# Designing a helical minibinder against a bacterial response regulator

This site asks a binder to cover an oily surface while accommodating the charges around it. The target is a bacterial DNA-binding response regulator, and the site combines aromatic and aliphatic side chains on its helices with loops carrying acids and lysines. All structures and binding effects here are computed, and none of these binders has been made or measured.

Target sequence: MGKIIRIGIVEDNPYMREGWEAFLDIEDDMCVVGSFESFEDAWDSKKFQTCDIIIMDIDLPGITGIEGVQKLKKEGLKAEVIMATIFDDDENIFNALKAGAVGYLLKKTSPEDLVIAIRQANEGGSPMTPNIARKIIQTFHIKALPKEDALTGRELEILQELATGRSYAEIGKKVFLSVDGVRHHIRSIYKKLQVHSRSEAVSKGLSRNLIAV

Starting binder: MDDEIPEFLADQIKYILKKLRKKLEELGMDPEVADKIFRIVKKALLKFFLQIVYEFEFKNFKRRRKNR

A model of the two together, with the target as the first chain:
Amino acid sequence: MGKIIRIGIVEDNPYMREGWEAFLDIEDDMCVVGSFESFEDAWDSKKFQTCDIIIMDIDLPGITGIEGVQKLKKEGLKAEVIMATIFDDDENIFNALKAGAVGYLLKKTSPEDLVIAIRQANEGGSPMTPNIARKIIQTFHIKALPKEDALTGRELEILQELATGRSYAEIGKKVFLSVDGVRHHIRSIYKKLQVHSRSEAVSKGLSRNLIAV
Amino acid sequence: MDDEIPEFLADQIKYILKKLRKKLEELGMDPEVADKIFRIVKKALLKFFLQIVYEFEFKNFKRRRKNR
């Protein structure tokens, strides 16, 4: 025993920050070495270099906590980051983990559970509020399309009409475009799907669940 | 105004803990037992405080999303 977990806190709400600091300092195996209202203040203090665990909110003045995690990892700092935030949407969870956070907790999490999460992260675990863990598991069950390949609503509509065997003129009539307008959208569809023919576009649209027949 | 309740509670909790420490010393209690009692009370009050602070932060979060 004897090793003390050194904790940094980055949270702009002074009462949340003070309450966490006071609670964590009760525990005999950890201490808060610094608490800050912004990532920049914490960074300028050079206290991150002394931390084992950093508790980081996403919604901060200045750069966001997600951007802060990215900077910590880019600079090679050894401290592990647990996000502690009010945000529970899939995008924030995914982006925080992609940035290098090892855990993601909701702020409604009890301070006792925060203590447990800190110990888990210090031992190499990935602490997550149970609802967050389920969302991550569900992400593995969903086939994701690359974002840069996303078709617009208009492009999806035209791709669906291509799948029904309609001519460009018939598609234009249905979607209120000239033949040249339809052709223009079809060029964009082919480029985005990386295909060269109508049959390839339809096949890829069906296999990626973009359209149905 | 949004900080008025959290600030009031923080001040009251600090006051309560100060009075509790003083009373435990006056009773001449075994120092180890007194410290355990103090830690139990402090944890309970801080847990309650953090729950209230969260509710105010969540209320402000919902208001900002409505105003966007």
């Amino acid at each position: 025993m004897g090793k003390i977990i050194r904790i940094g806190i980055v949270e702009d709400n002074p009462y949340m920050r003070e309450g966490w600091e006071a609670f964590l300092d009760i525990e005999d195996d950890m201490c808060v070495v610094g608490s800050f209202e912004s990532f920049e203040d914490a960074w300028d203090s050079k206290k991150f270099q002394t931390c084992d665990i950093i508790i980081m909110d996403i919604d901060l003045p200045g750069i966001t906590g997600i951007e802060g995690v990215q900077k910590l990892k880019k600079e090679g700092l050894k401290a592990e980051v647990i996000m502690a935030t009010i945000f529970d949407d899939d995008e924030n969870i995914f982006n925080a983990l992609k940035a290098g956070a090892v855990g993601y907790l909701l702020k409604k999490t009890s301070p006792e559970d925060l203590v447990i999460a800190i110990r888990q992260a210090n031992e190499g675990g990935s602490p997550m509020t149970p609802n967050i863990a389920r969302k991550i598991i569900q992400t593995f069950h969903i086939k994701a399309l690359p974002k840069e390949d996303a078709l617009t609503g208009r492009e999806l509509e035209i791709l669906q009409e291509l799948a029904t065997g309609r001519s460009y003129a018939e598609i234009g009539k249905k979607v209120f475009l000239s033949v040249d307008g339809v052709r223009h959208h079809i060029r964009s569809i082919y480029k985005k799907l990386q295909v060269h023919s109508r049959s390839e576009a339809v096949s890829k649209g069906l296999s990626r669940n973009l359209i149905a027949v | 105004m949004d900080d008025e309740i959290p600030e009031f509670l923080a001040d009251q909790i600090k006051y309560i803990l100060k009075k509790l420490r003083k009373k435990l010393e006056e009773l001449g209690m075994d120092p180890e037992v007194a410290d355990k009692i103090f830690r139990i009370v402090k944890k309970a009050l801080l847990k309650f405080f953090l729950q209230i602070v969260y509710e105010f932060e969540f209320k402000n979060f919902k208001r900002r999303r409505k105003n966007r």

The 68-residue binder lays its second helix across the site, from the target's I26 and D28 at one end to I86 and F87 at the other. Its first helix meets the target's Y15. Each step makes changes to the parent, the best design so far, and is compared with it.

## Step 1: E7->D + L46->Y + F49->Q

The binder's E7, on the first helix, rests against the target's Y15. On the second helix, L46 covers the target's A22 and F23, and F49 lies over Y15 and G19. Introducing E7->D + L46->Y + F49->Q lowers the predicted affinity, so the starting design remains the parent.

New hydrogen bonds run from D7 to the target's Y15, and from Q49 to its E18 and the Y15 backbone. Y46 shifts toward E18 and leaves F23. The polar gains may not repay the lost nonpolar cover, though the three changes cannot be separated.

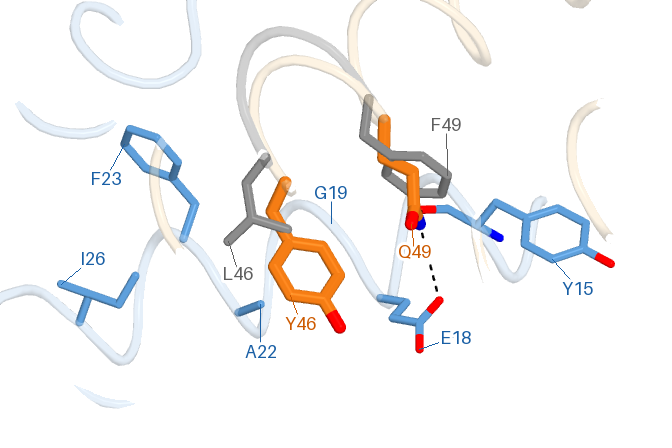
L46->Y and F49->Q near the target's Y15, E18, A22 and F23, with old side chains in gray, new ones in orange and target residues in blue. Here and below, any dashes link polar atoms that lie close in one sampled model; the text goes by what most predictions agree on, which may be fewer bonds.

## Step 2: F61->Y

Toward the end of the second helix, the binder's F61 sits against the target's loop residues I86 and F87. When F61->Y is introduced, the modelled complex is about as tight as before, and the parent stays.

Tyrosine keeps the same partners. The ring probably does the work, and the added hydroxyl finds no hydrogen bond on the target.

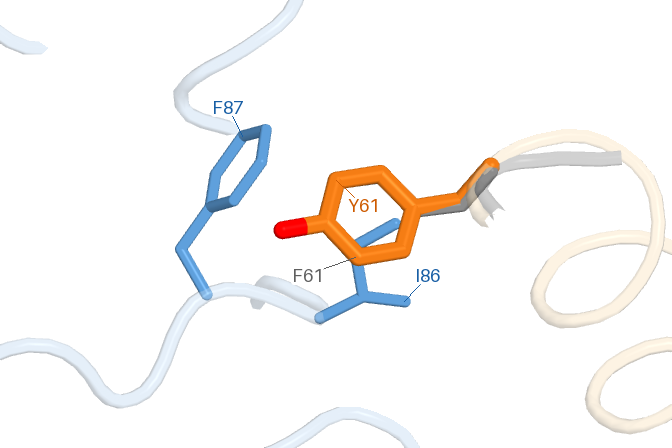
F61->Y beside the target's I86 and F87.

## Step 3: F49->R

This change puts a positive charge where the binder's F49 covers the target's Y15 and G19. For predicted binding, F49->R is strongly detrimental, and it is discarded.

R49 forms a salt bridge with the target's E18 but gives up the ring's contacts. An exposed ion pair competes with water, so it is likely a poor exchange for burying an aromatic surface.

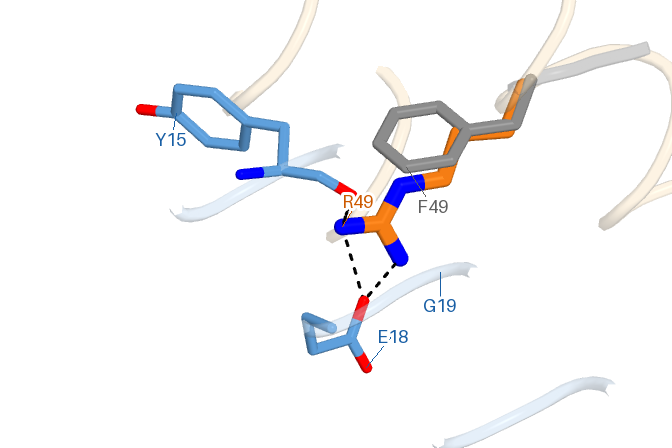
F49->R with the target's Y15, E18 and G19.

## Step 4: L46->W + L50->V + Y54->V

These binder positions follow one face of the second helix. L46 meets the target's A22 and F23, L50 nestles among M16, G19, W20 and P111, and Y54 lies along I86, K107 and K108. If you make L46->W + L50->V + Y54->V, computed binding goes down sharply. The parent is unchanged.

W46 loses the target's F23, V50 no longer reaches M16, and V54 trades I86 for M16. The valines may underfill their spaces, and valine also favors helices less than leucine does. No single change can be blamed.

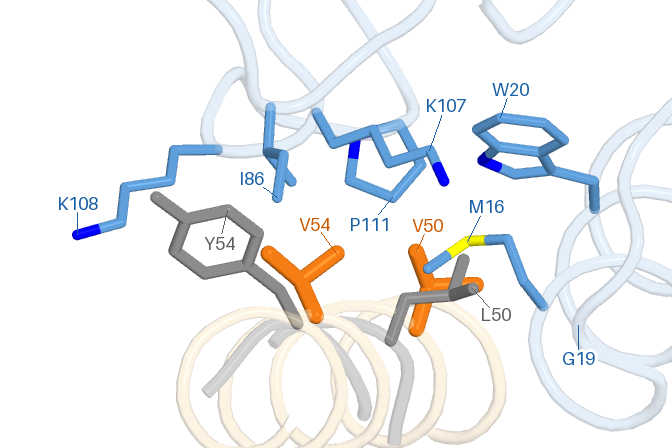
L50->V and Y54->V facing the target's M16, W20, I86, K107 and P111.

## Step 5: R39->G + L46->Q + L50->F

The binder's R39 pairs with the target's D28 and lies against I26, hydrogen-bonding to its backbone. L46 and L50 cover the nonpolar stretch around the target's F23 and W20. Introducing R39->G + L46->Q + L50->F greatly lowers the expected affinity, and the variant is dropped.

The binder cannot be placed reliably, so its contacts are unknown. Glycine removes the salt bridge and can loosen a helix, glutamine brings polarity to an oily surface, and phenylalanine needs more room. Any of these could contribute.

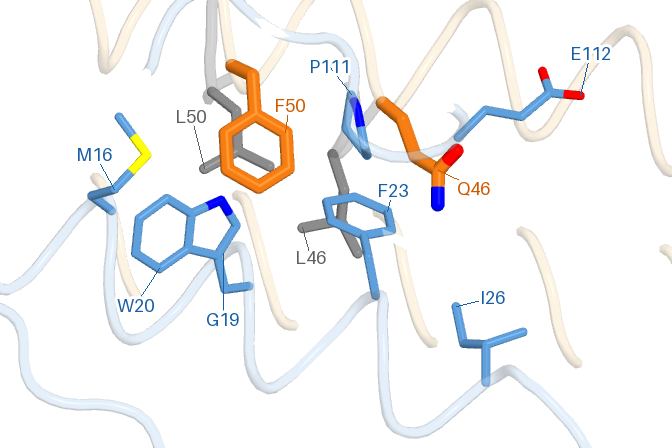
L50->F and L46->Q with the target's M16, W20, F23 and P111.

## Step 6: K42->R + L46->D + L50->F

The binder's K42 leans on the target's I26, one helical turn before L46 on A22 and F23, and two before L50 beside W20. When K42->R + L46->D + L50->F is introduced, the complex is predicted to be much weaker. The parent stands.

Again no dependable binding arrangement emerges. Burying aspartate against the target's nonpolar helix should be costly, but L50->F is shared with step 5 and is also a suspect.

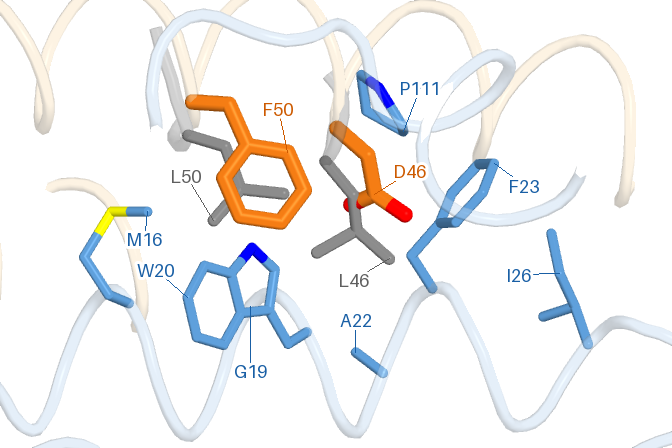
L50->F and L46->D near the target's W20, A22, F23 and I26.

## Step 7: K43->R + K47->R + Y54->R

The binder's K43 lies across the target's F23 and I26 and pairs with E27. K47 touches P111 and pairs with E112, while Y54 contacts I86, K107 and K108. For modelled binding, K43->R + K47->R + Y54->R is detrimental, and it is not kept.

R43 and R47 preserve the lysines' contacts. R54 gains a hydrogen bond to the backbone of the target's K108, but loses I86 and brings positive charge alongside K107 and K108. That makes position 54 the likeliest cause, although it is not isolated.

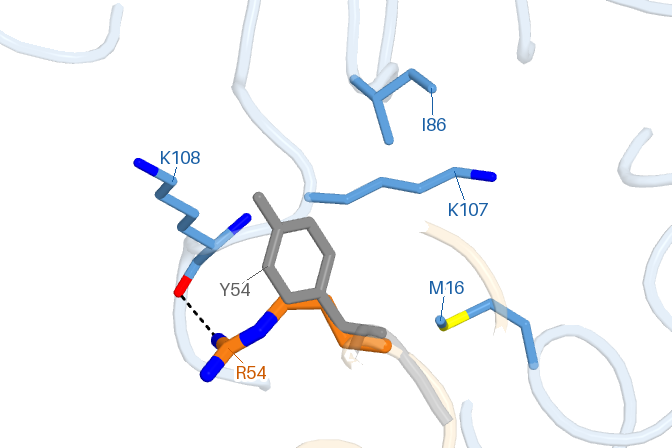
Y54->R with the target's I86, K107 and K108.

## Step 8: A10->L + K42->R + K43->M

On the first helix, the binder's A10 only grazes the target's Y15. K42 and K43 both touch the target's I26, and K43 also meets F23 and pairs with E27. If you make A10->L + K42->R + K43->M, predicted binding falls steeply, so the parent is retained.

L10 reaches the target's Y15 and E18, and R42 adds a salt bridge to D25 and a hydrogen bond to the A22 backbone. M43 keeps the nonpolar contacts but cannot pair with E27. That loss may matter, but the contacts do not explain so large a drop.

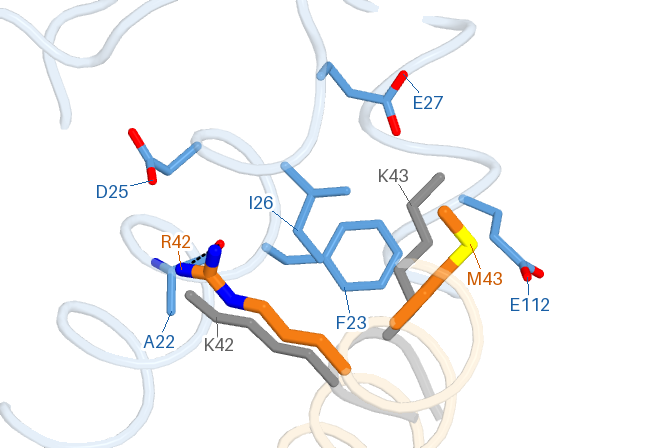
K43->M and K42->R near the target's A22, D25, I26 and E27.

## Step 9: L50->Q

The binder's L50 occupies the hollow formed by the target's M16, G19, W20 and P111. Introducing L50->Q alone severely lowers the computed affinity, and leucine stays.

No trustworthy placement is found for this variant. Glutamine is close to leucine in size, so the likely problem is burying an amide in a hollow with little to replace its hydrogen bonds to water.

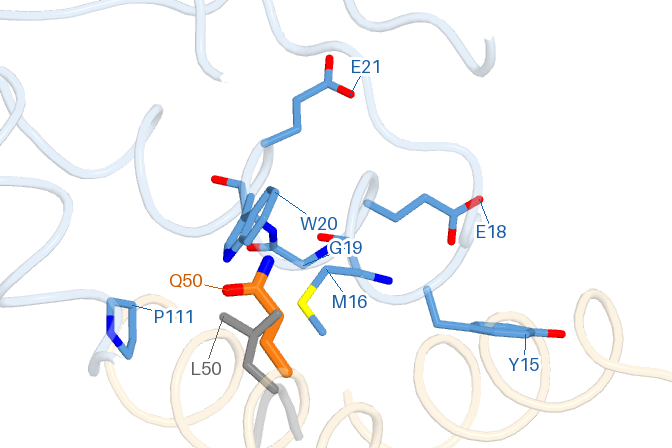
L50->Q laid onto the parent's pose, among the target's M16, G19, W20 and P111.

## Step 10: F49->M + V53->I + F61->L

All three changes keep nonpolar character. The binder's F49 covers the target's Y15 and G19, V53 touches Y15 and M16, and F61 meets I86 and F87. When F49->M + V53->I + F61->L is introduced, the predicted complex is weaker, and the changes are set aside.

I53 and L61 keep their partners, but M49 only skims the target. Together with step 3, this suggests that position 49 benefits from a broad ring, though the other changes may share the cost.

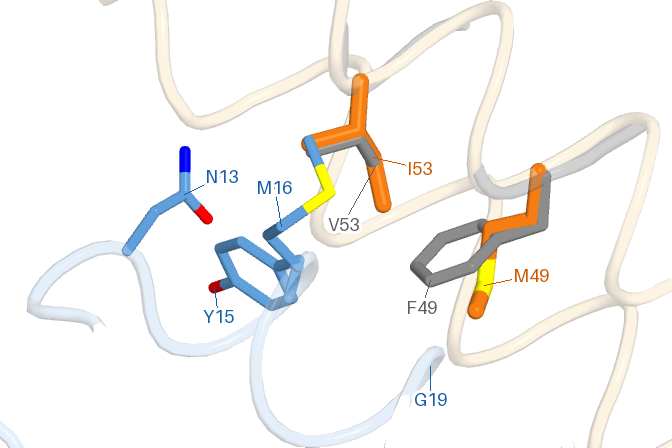
V53->I and F49->M beside the target's Y15, M16 and G19.

## Step 11: R65->Q

Near the binder's C-terminus, R65 brushes the target's F87. For expected binding, R65->Q is essentially neutral, and the parent keeps its arginine.

Q65 makes no lasting contact, while the binder's F58 settles against the target's I86. Position 65 appears too peripheral for its charge to count for much.

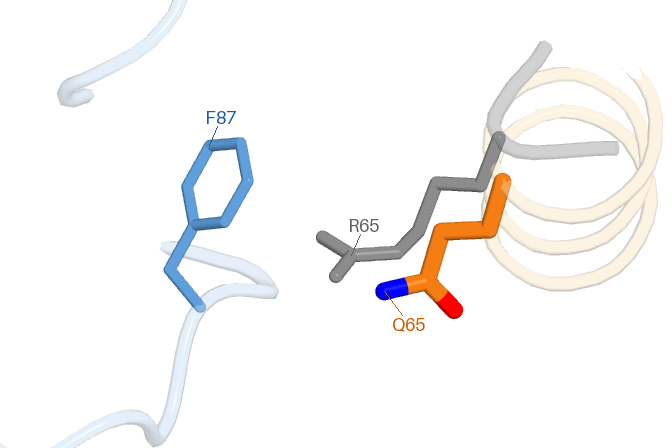
R65->Q near the target's F87.

## Step 12: D3->Q + L50->F + V53->A

The binder's D3 and V53 both touch the target's Y15. V53 also meets M16, which borders the hollow holding L50. If you make D3->Q + L50->F + V53->A, modelled binding drops a long way. The starting design is still the parent.

Q3 stays on the target's Y15, and F50 keeps leucine's partners while adding F23. However, A53 loses Y15 and scarcely reaches M16, and the binder's F49 comes off G19. The larger ring may prop the helix up while alanine leaves a gap. Every variant containing L50->F has fared badly, but always with other changes present.

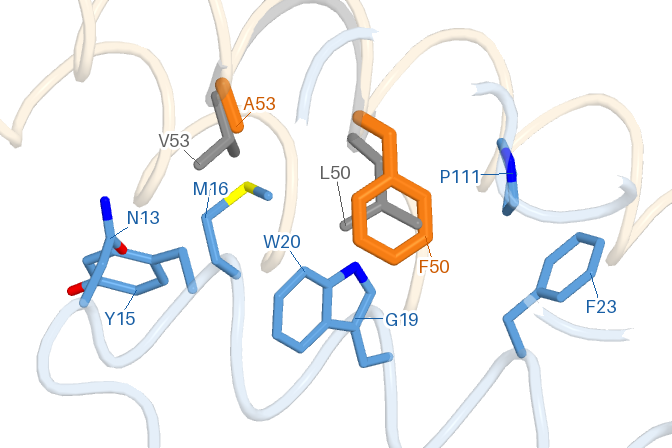
L50->F and V53->A with the target's Y15, M16, W20 and F23.

## Step 13: F58->V

The binder's F58, on the second helix, has no consistent contact with the target in the parent. Introducing F58->V keeps the predicted affinity about level, and it is not adopted.

V58 makes only glancing contact with the target's I86. The ring seems dispensable at this edge of the interface.

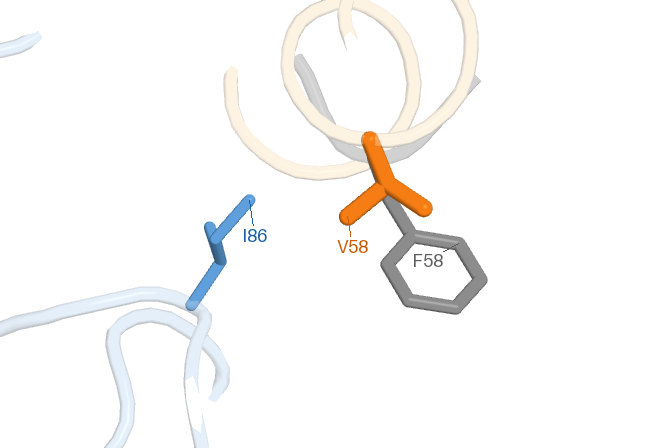
F58->V near the target's I86.

## Step 14: P6->L

Early in the first helix, the binder's P6 sits against the target's Y15. When P6->L is introduced, the computed complex is tighter, and this variant becomes the parent.

L6 also rests on the target's Y15. Elsewhere, the binder's F58 gains I86, D3 leaves Y15 and F49 loses G19. Leucine may cover the tyrosine ring more fully, and it restores the backbone NH that proline lacks. The contacts alone do not settle the reason.

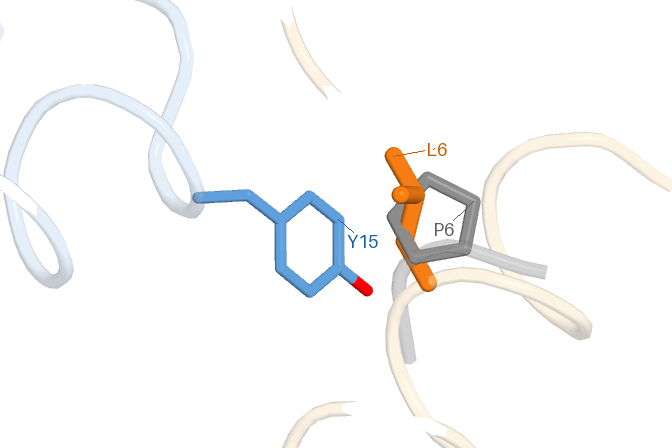
P6->L against the target's Y15.

## Step 15: L27->N

The binder's L27, on the first helix, makes no regular contact with the target. For predicted binding, L27->N is about neutral, so the parent remains the P6->L design.

N27 is likewise out of reach, which probably explains why the switch to a polar side chain has so little effect.

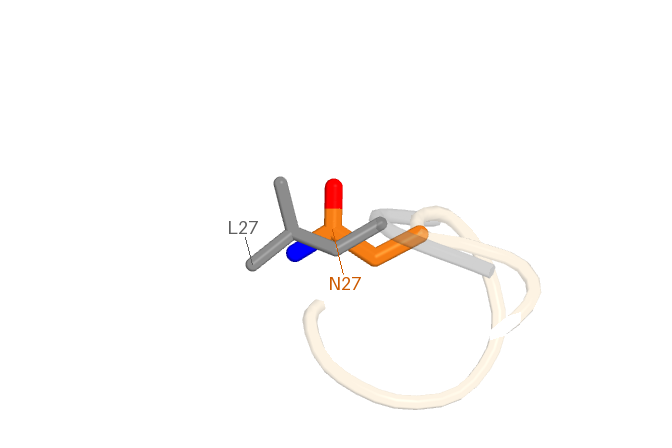
L27->N, with no target residue close enough to be drawn.

## Step 16: E7->D + K47->T + F48->V

In this parent, the binder's E7 only brushes the target's Y15. K47 touches the target's P111 and pairs with E112, and F48 lies outside the interface. If you make E7->D + K47->T + F48->V, expected binding goes up. All three changes join P6->L in the new parent.

D7 lies against the target's Y15 and hydrogen-bonds to it, and the binder's D3 returns to that ring. T47 keeps P111 but gives up E112, which the binder's K43 takes over. V48 remains out of contact.

A better-held Y15 and the replacement salt bridge could explain the gain, but no change earns individual credit. E7->D makes the same hydrogen bond in step 1, where the combination fares worse.

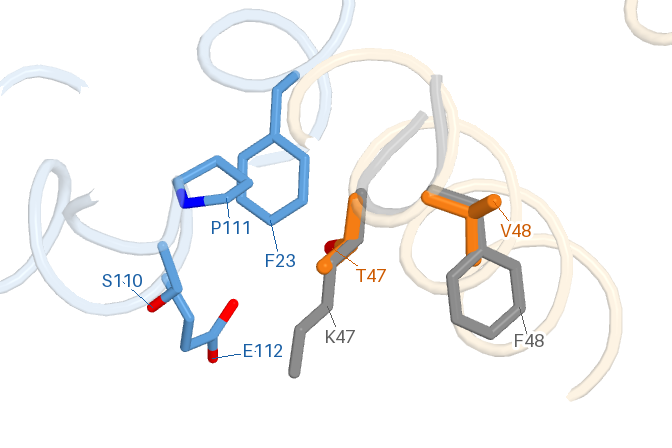
K47->T and F48->V with the target's F23, P111 and E112.

## Step 17: R39->K + K42->A + F49->Y

The binder's R39 pairs with the target's D28 and hydrogen-bonds to the I26 backbone. R39 and K42 both lean on I26, and F49 rests on Y15. Introducing R39->K + K42->A + F49->Y leaves the modelled affinity roughly unchanged, and the parent holds.

K39 keeps the salt bridge and the contact with the target's I26, without the hydrogen bond. A42 hardly reaches I26, and Y49 stays on Y15. Retaining the charge and the ring may be enough, although opposing effects could cancel.

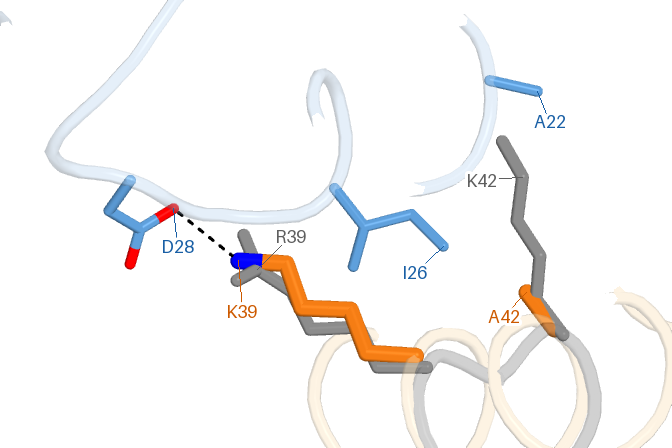
R39->K and K42->A near the target's A22, I26 and D28.

## What the target wants

The best design comes from step 16 and carries P6->L + E7->D + K47->T + F48->V. It is predicted to bind better than the starting design, with a confidently modelled interface.

Final binder: MDDEILDFLADQIKYILKKLRKKLEELGMDPEVADKIFRIVKKALLTVFLQIVYEFEFKNFKRRRKNR

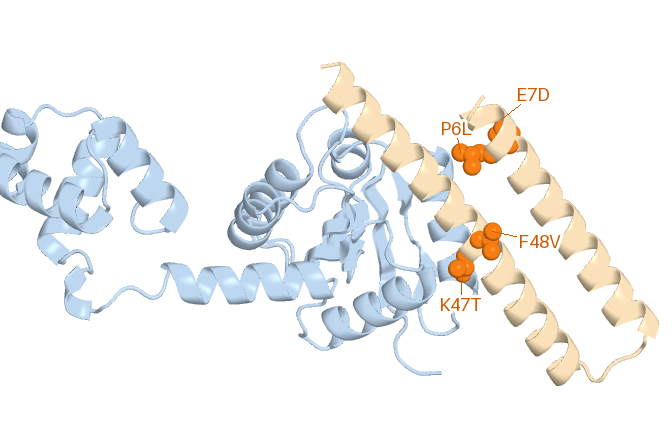
The final complex, with the target in pale blue, the binder in pale orange and the side chains that differ from the start as orange spheres.

The predictions favor a continuous nonpolar face on the binder's second helix. Its center is L50, in the hollow of the target's M16, G19, W20 and P111. The flanking L46 on the target's A22 and F23, V53 on Y15 and M16, and Y54 on I86, K107 and K108 are worth keeping, though each is only tested in combination. Phenylalanine or tyrosine suits binder position 61, against the target's I86 and F87.

Around the target's Y15, the predictions favor leucine over proline at binder position 6 and an aromatic ring at 49. A hydrogen-bonding aspartate at 7 belongs to the best combination.

At the rim, they favor keeping positive charge at binder positions 39 and 43, facing the target's D28, E27 and E112. The binder's R64 pairs with the target's D59, and its E57 pairs with K107 despite lying near the target's acidic E11 and D57, but neither position is tested. Binder positions 27, 58 and 65 tolerate the changes tried, and 47 can do without its charge when K43 reaches E112.

The predictions argue against a polar side chain at binder position 50 and, less directly, against resizing it or putting charge at 46 or 54. They also disfavor trading the ring at 49 for a salt bridge. On this site, added polar contacts are not expected to make up for lost nonpolar fit.